# Mutations in a helical minibinder directed at RlpA

A phenylalanine on a helix of the endolytic peptidoglycan transglycosylase RlpA was the most distinctive residue of the site studied here. Side chains from the third and fourth helices of an 86-residue minibinder gathered around it in the starting design. All structures and binding outcomes below were computed, and none was measured.

Target sequence: MSQSGEASWYSATFQGHPTANGERYDGGALTAAHRTLPLGTYVRVRSLATGKSVVVRINDRGPYVKGRIIDLSYAAAEALGLPDARSMRVQVERVEKTQTGSAEDETLATER

Starting binder: GEEEIERLIENIMEIAKGTKAEKPLKKIIKKLKEGGDRKEIAKELKEFEKKLGKNYKEIFKNEDNSLTRAVSLSQVIFELVDLLNQ

Co-folded model of the target and the binder:
């Protein structure tokens, strides 16, 4: 699945508030909201303006703004360069386990 | 621009539709459409946004995704506030 649209990110005022999967929003974690993907899904988000990419885990629902497809944690938005970008357009694709479960799964998770 | 302001208004009202946020936001936006003081209107919008962290569960009826609906509304409000202060 690949989807293009606009991104936004959580305000710091929401730090510590519960997300749809029962976690607390953490602006320092690599997470996002998506309207329909299963909670726990990993997606790669790429900024069309900056060319940067980040992998995030879906832990919340939304956004509910026409044209917006994903709400990012602040850390994810920062990794994409979005706060300084003139365009919020992103491409979102589900990260699928296409390999034998090797070390790449570790690099897709924010273990460090 | 005036086109961007109208787009942001549409986004705000779409998110707020059917919620307790709809009427107060509609009143603030009406002042803008009537040519009201943009800096004062931006201040009203910012004050509404500040209360979202405290009130979003009530506004969105404590639904599982109430937080992310509040986040969406917060961000569109901030964008509009920025344009009104230019």
């Amino acid at each position: 699945m690949s989807q293009s649209g606009e991104a936004s990110w959580y305000s710091a005022t929401f730090q510590g508030h519960p997300t749809a999967n029962g976690e607390r929003y953490d602006g320092g974690a690599l997470t996002a909201a998506h309207r329909t993907l299963p909670l726990g899904t990993y997606v790669r988000v790429r900024s069309l303006a900056t060319g940067k990419s980040v992998v995030v885990r879906i832990n919340d629902r939304g956004p509910y703004v026409k044209g917006r497809i994903i709400d990012l944690s602040y850390a994810a938005a920062e990794a994409l360069g979005l706060p300084d970008a003139r365009s919020m357009r992103v491409q979102v694709e589900r990260v699928e386990k296409t390999q034998t479960g090797s070390a790449e799964d570790e690099t897709l998770a924010t273990e460090r | 621009g005036e086109e961007e302001i109208e787009r942001l208004i549409e986004n705000i009202m779409e998110i707020a539709k059917g919620t307790k946020a709809e009427k107060p936001l509609k009143k603030i936006i009406k002042k803008l459409k009537e040519g009201g003081d943009r800096k004062e209107i931006a201040k009203e919008l910012k004050e509404f946004e500040k209360k979202l962290g405290k009130n979003y569960k009530e506004i969105f009826k404590n639904e599982d995704n109430s937080l992310t609906r509040a986040v969406s509304l917060s961000q569109v409000i901030f964008e509009l506030v920025d344009l009104l202060n230019q």

Each design was made from the current lead, initially the starting binder. Mutations always refer to the binder.

## Design 1: N11L and E49R

N11L replaced a helix 1 asparagine with no stable target contact, and E49R a helix 3 glutamate that grazed target S11 and T13. The pair was of interest because it impaired predicted binding. The variant could not be placed reliably on the target, so contacts offered no explanation.

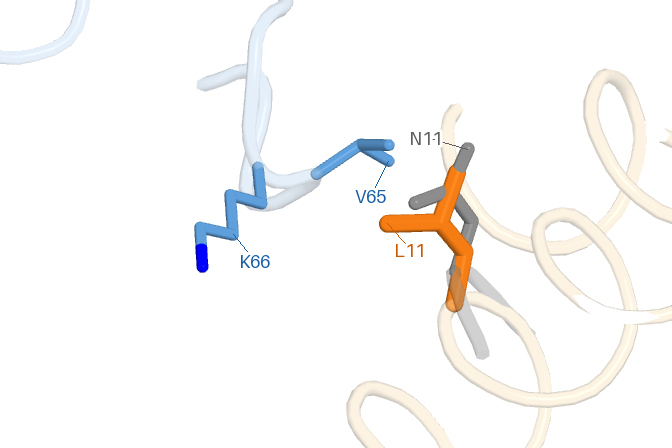
N11L near target V65 and K66, with the old side chain in gray, the new one in orange and target residues in blue. Throughout, dashed lines are the polar contacts of just the one model drawn; the discussion ignores those that don't recur across predictions.

## Design 2: Y56H and D64W

Y56H altered a helix 3 tyrosine that lay against target H17 and hydrogen-bonded to it, while D64W altered a loop residue without a steady partner. Evaluated against the target, the variant showed essentially no change in predicted affinity and was not kept. H56 only brushed target H17, whereas W64 rested on target R61, so a loss and a gain may have cancelled.

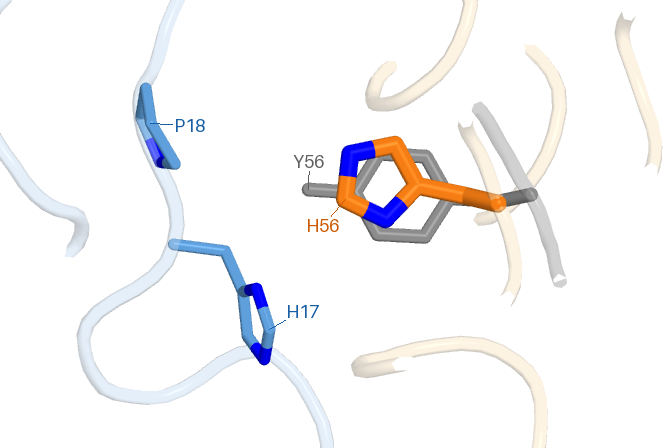
Y56H beside target H17 and P18.

## Design 3: D64N and A70S

D64N neutralized the same loop aspartate, and A70S added a hydroxyl to a helix 4 alanine that touched target F14. Together they were a predicted setback, and no dependable complex emerged. Serine may suit the phenyl ring poorly, although its effect was not isolated.

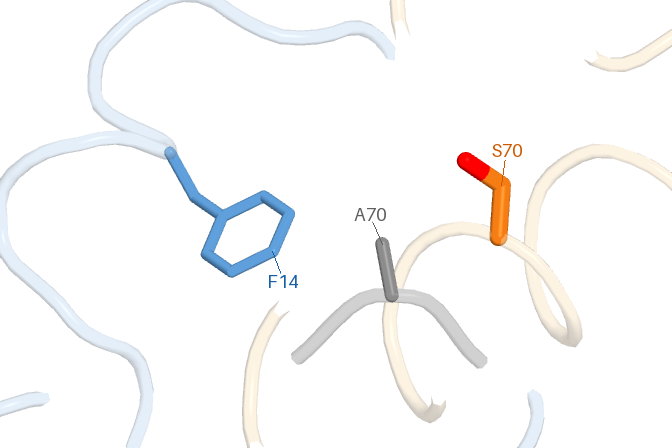
A70S next to target F14.

## Design 4: V71W and E79Y

In helix 4, V71W enlarged a valine packed against target Y10 and F14, and E79Y replaced the salt-bridge partner of target R68. In this variant, the modelled interaction was weakened. Its binding mode was uncertain, but crowding by tryptophan and loss of the charge pair were both plausible causes.

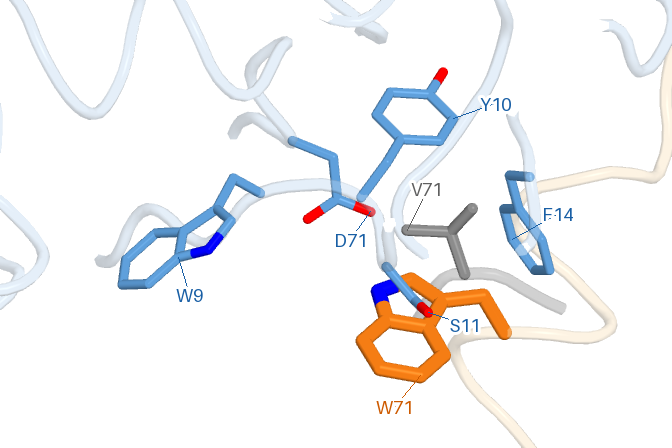
V71W among target W9, Y10, S11, F14 and D71.

## Design 5: V71I and S72M

V71I extended the same valine, and S72M replaced a helix 4 serine hydrogen-bonded to the backbone of target Y64. Built from the current lead, the variant was predicted to be the weaker binder, with no well-defined placement. Methionine lacks serine's hydroxyl, and binder position 71 may have had little spare room.

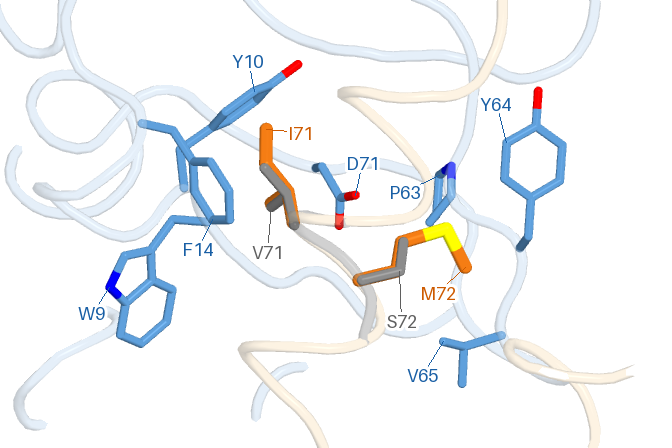
V71I and S72M, overlaid on the earlier design's pose, near target Y10, F14, Y64 and V65.

## Design 6: T68Q and Q75F

T68Q changed a helix 4 threonine lying against target R61, G62 and Y64. Q75F changed a glutamine of the same helix that contacted target S8 and W9 and hydrogen-bonded to the latter's backbone. The pair merited attention because it greatly improved predicted binding, and it became the current lead.

Q68 hydrogen-bonded to target D60 and packed against D60, R61 and Y64, while F75 covered target S8, W9 and R68. The new polar bond, the ring's broader surface or both may have been responsible.

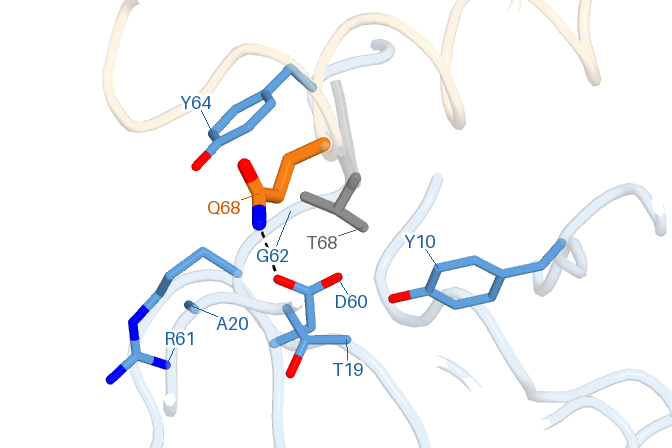
T68Q with target D60, R61, G62 and Y64.

## Design 7: G53E and Y56I

G53E replaced a helix 3 glycine whose backbone hydrogen-bonded to target T13 and H17, and Y56I replaced the tyrosine on target H17. The computed affinity was about the same, and the current lead was retained.

Both new side chains met target F14, and I56 also touched target H17. The binder shifted: its N11 bonded to the backbone of target Y64 and K66, and its I15 reached target Y64. Meanwhile, binder E49, K50 and L52 lost contacts with target S11, T13 and F14, respectively, in an apparently even trade.

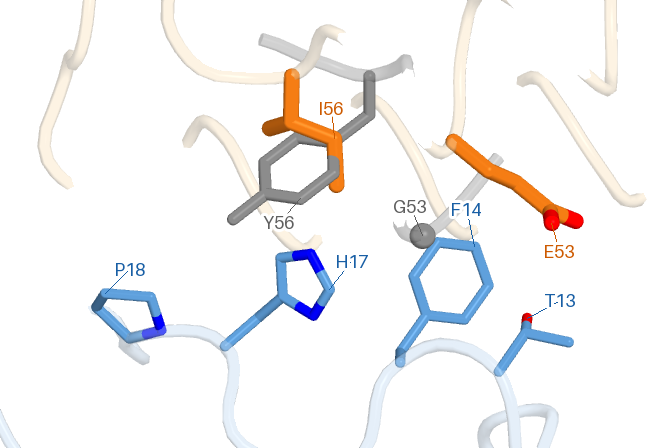
G53E and Y56I near target T13, F14, H17 and P18.

## Design 8: K50D, S72D and F75E

K50D altered a helix 3 residue whose backbone bonded to target T13. S72D replaced the serine bonded to target Y64, and F75E the ring on target S8, W9 and R68. The combination was a setback in the predictions.

Both hydrogen bonds survived, and E75 formed a salt bridge with target R68. However, binder D72 and E75 both lay near target D71, suggesting that repulsion, perhaps with the lost ring packing, outweighed that bridge.

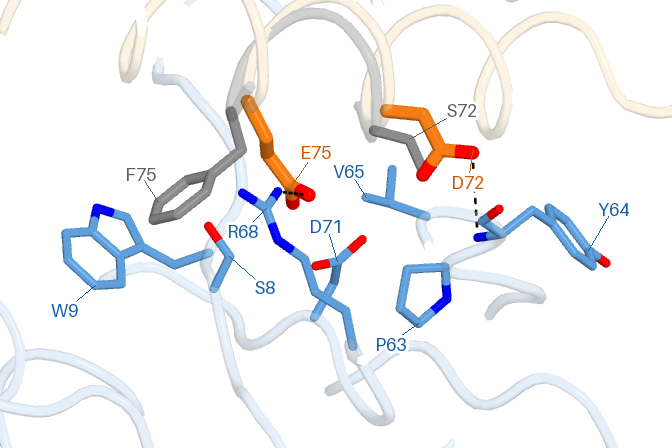
F75E and S72D near target S8, W9, Y64, R68 and D71.

## Design 9: L67F, Q68G and F78L

In helix 4, L67F replaced a leucine on target F14 and H17, Q68G removed the side chain bonded to target D60, and F78L changed a residue with no persistent contact. The modelled interaction was strengthened, and this variant became the current lead.

F67 spread across target Y10, F14, H17, P18, T19 and D60, while G68 and L78 made only glancing contacts. Binder R69 settled against target Y64, and binder Y56 lost its hydrogen bond to target H17. Wider aromatic packing plausibly contributed, and the Q68 hydrogen bond appeared dispensable in this setting.

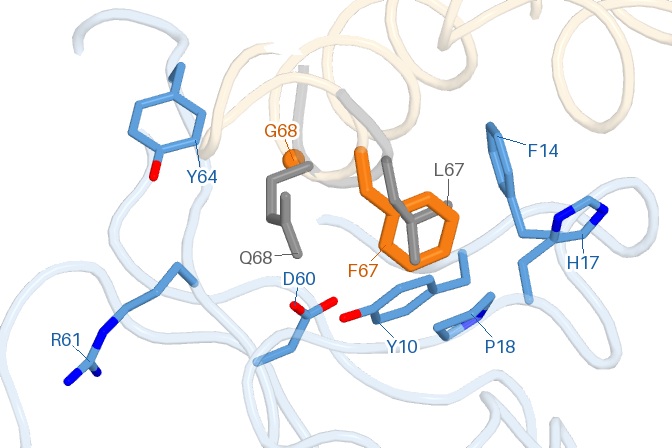
L67F and Q68G with target Y10, F14, H17, P18, D60, R61 and Y64.

## Design 10: F67V and F75Q

F67V removed that widely engaged ring, and F75Q restored glutamine at the position covering target S8, W9 and R68. Compared with the current lead, the variant was predicted to be much the weaker binder.

V67 scarcely reached target P18 and D60, and binder V71 lost contact with target D71. Q75 hydrogen-bonded to target D71 and the W9 backbone, but these bonds apparently could not replace the packing of two rings.

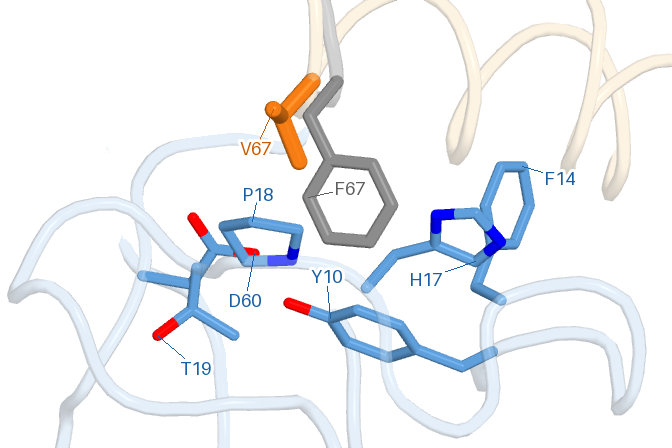
F67V facing target Y10, F14, H17, P18, T19 and D60.

## Design 11: S72N and L78S

S72N changed the serine that touched and bonded to target Y64, and L78S a leucine that skimmed target S11. The pair was notable because it severely impaired predicted binding, leaving no trustworthy complex. Asparagine may have been too long to reproduce serine's hydrogen bond, though L78S could also have contributed.

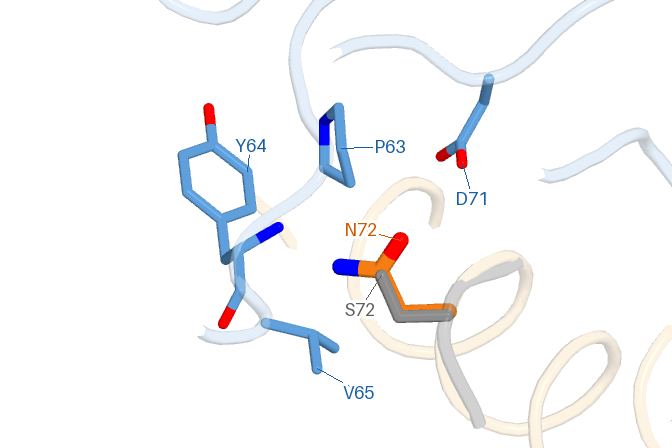
S72N beside target P63, Y64, V65 and D71.

## Design 12: I15P, F67Y and E79N

I15P altered a helix 1 residue lightly touching target Y64 and V65. F67Y added a hydroxyl to the ring against target Y10, F14 and H17, and E79N removed the charge paired with target R68. Assessed against the target, the variant showed a large loss in predicted affinity and had no reliable orientation. Helix disruption by proline, a poorly accommodated hydroxyl and the missing salt bridge were all possible causes.

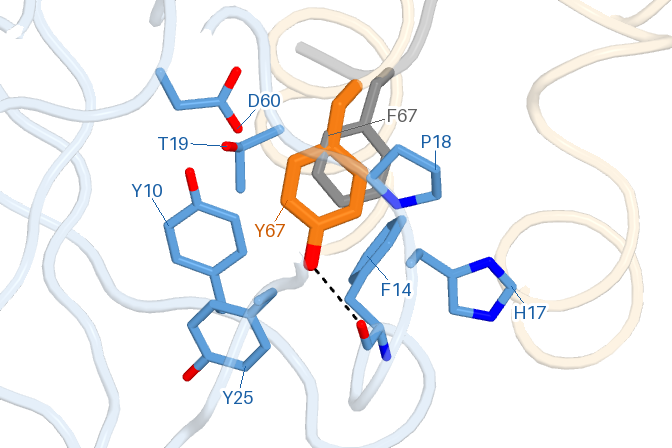
F67Y among target Y10, F14, H17, P18, T19, Y25 and D60.

## Design 13: G53A and R69Y

G53A added a methyl group to the glycine bonded to target T13 and H17, and R69Y replaced the helix 4 arginine on target Y64. The pair was a predicted improvement and was carried forward.

A53 nestled against target T13, F14 and H17, and Y69 kept the contact with target Y64. Binder N65 gained packing with target R61 and a hydrogen bond to target Y64, and binder N11 reached target V65. Binder K50 lost its bond to target T13, and binder F67 left target D60. The methyl may have filled a small gap, and the tyrosine may have steadied the neighboring loop.

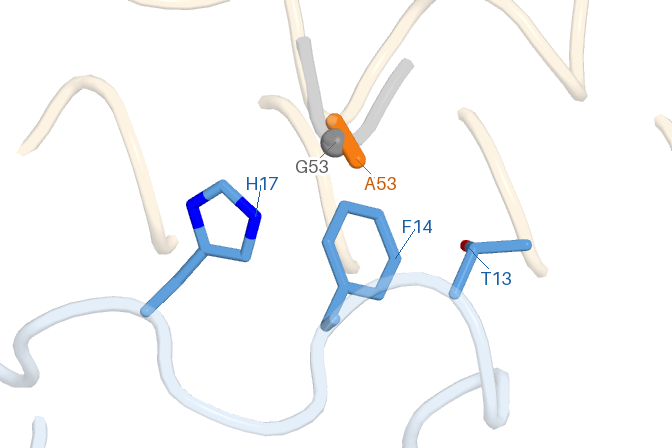
G53A against target T13, F14 and H17.

## Design 14: N65W and F67M

N65W replaced the loop asparagine engaging target R61 and Y64. F67M replaced the ring now contacting target Y10, F14, H17, P18, T19 and Y25. In this variant, the computed interaction was weakened.

W65 retained the packing but not the hydrogen bond, and M67 missed target P18 and Y25. Either loss could have outweighed a new backbone hydrogen bond between binder A53 and target H17.

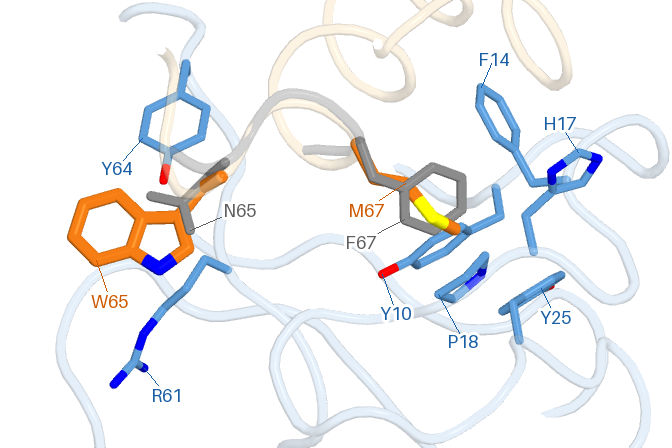
F67M and N65W with target Y10, F14, H17, P18, Y25, R61 and Y64.

## Design 15: N65D and V71L

N65D put a charge in place of the asparagine bonded to target Y64, and V71L enlarged the valine against target Y10, F14 and D71. Made from the current lead, this variant was expected to bind far more weakly. Its placement was unresolved, but the result fitted a size limit at binder position 71, a need for the amide at position 65, or both.

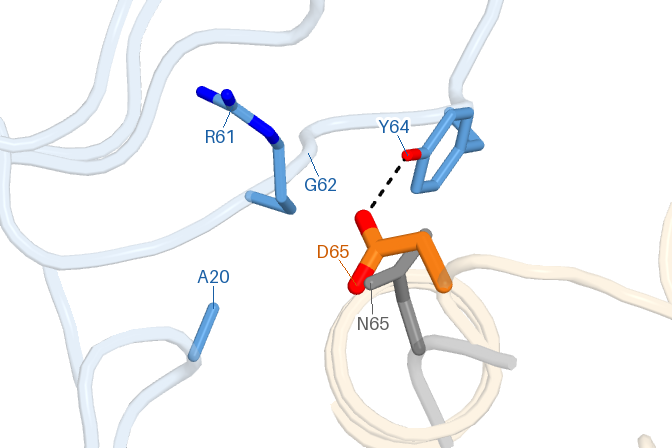
N65D near target A20, R61, G62 and Y64.

## Design 16: F67V and Y69R

F67V again removed the ring from the pocket around target F14, and Y69R restored arginine at the position contacting target Y64. The pair was instructive because it sharply impaired predicted binding.

V67 only grazed target P18 and D60. R69 still touched target Y64 and binder A53 gained a backbone bond to target H17, but binder N65 lost its hold on target R61 and Y64. Both F67V designs fell steeply, which suggested that an underfilled pocket was costly, although each carried a second mutation.

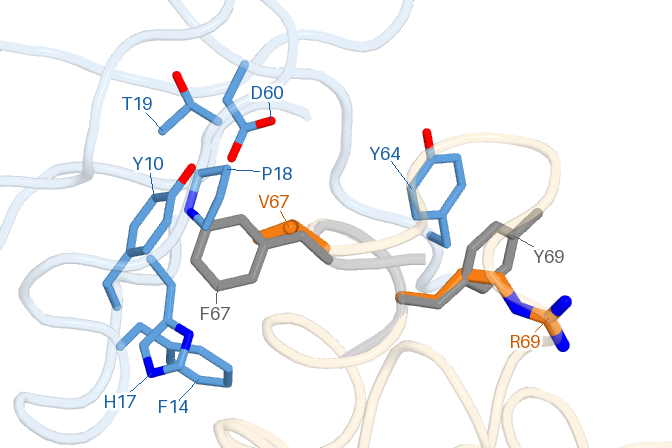
F67V and Y69R with target Y10, F14, H17, P18, D60 and Y64.

## Final design: G53A, L67F, T68G, R69Y, Q75F and F78L

Design 13, which built on designs 6 and 9, was the best overall. It was predicted to bind far better than the starting binder, and its interface was modelled with confidence.

Final binder: GEEEIERLIENIMEIAKGTKAEKPLKKIIKKLKEGGDRKEIAKELKEFEKKLAKNYKEIFKNEDNSFGYAVSLSFVILELVDLLNQ

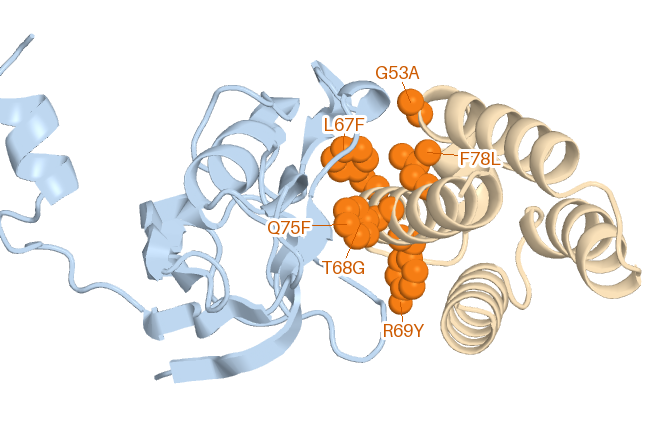
The final complex, with the target in pale blue, the binder in pale orange and side chains that differ from the start as orange spheres.

## What the predictions favored

Because every design combined mutations, preferences at individual positions remained inferences. The predictions favored an interface carried by binder helix 4, with F67 filling the pocket formed by target Y10, F14, H17, P18, T19 and Y25, and F75 covering target S8, W9 and R68. Compact binder residues A53, A70 and V71 suited the space around target F14. Target Y64 was held by packing from binder Y69 and hydrogen bonds from binder N65 and S72, while binder E79 paired with target R68.

The predictions disfavored designs that replaced either interface phenylalanine, enlarged V71, substituted N65 or S72, removed the E79 charge, or brought acidic side chains close to target D71.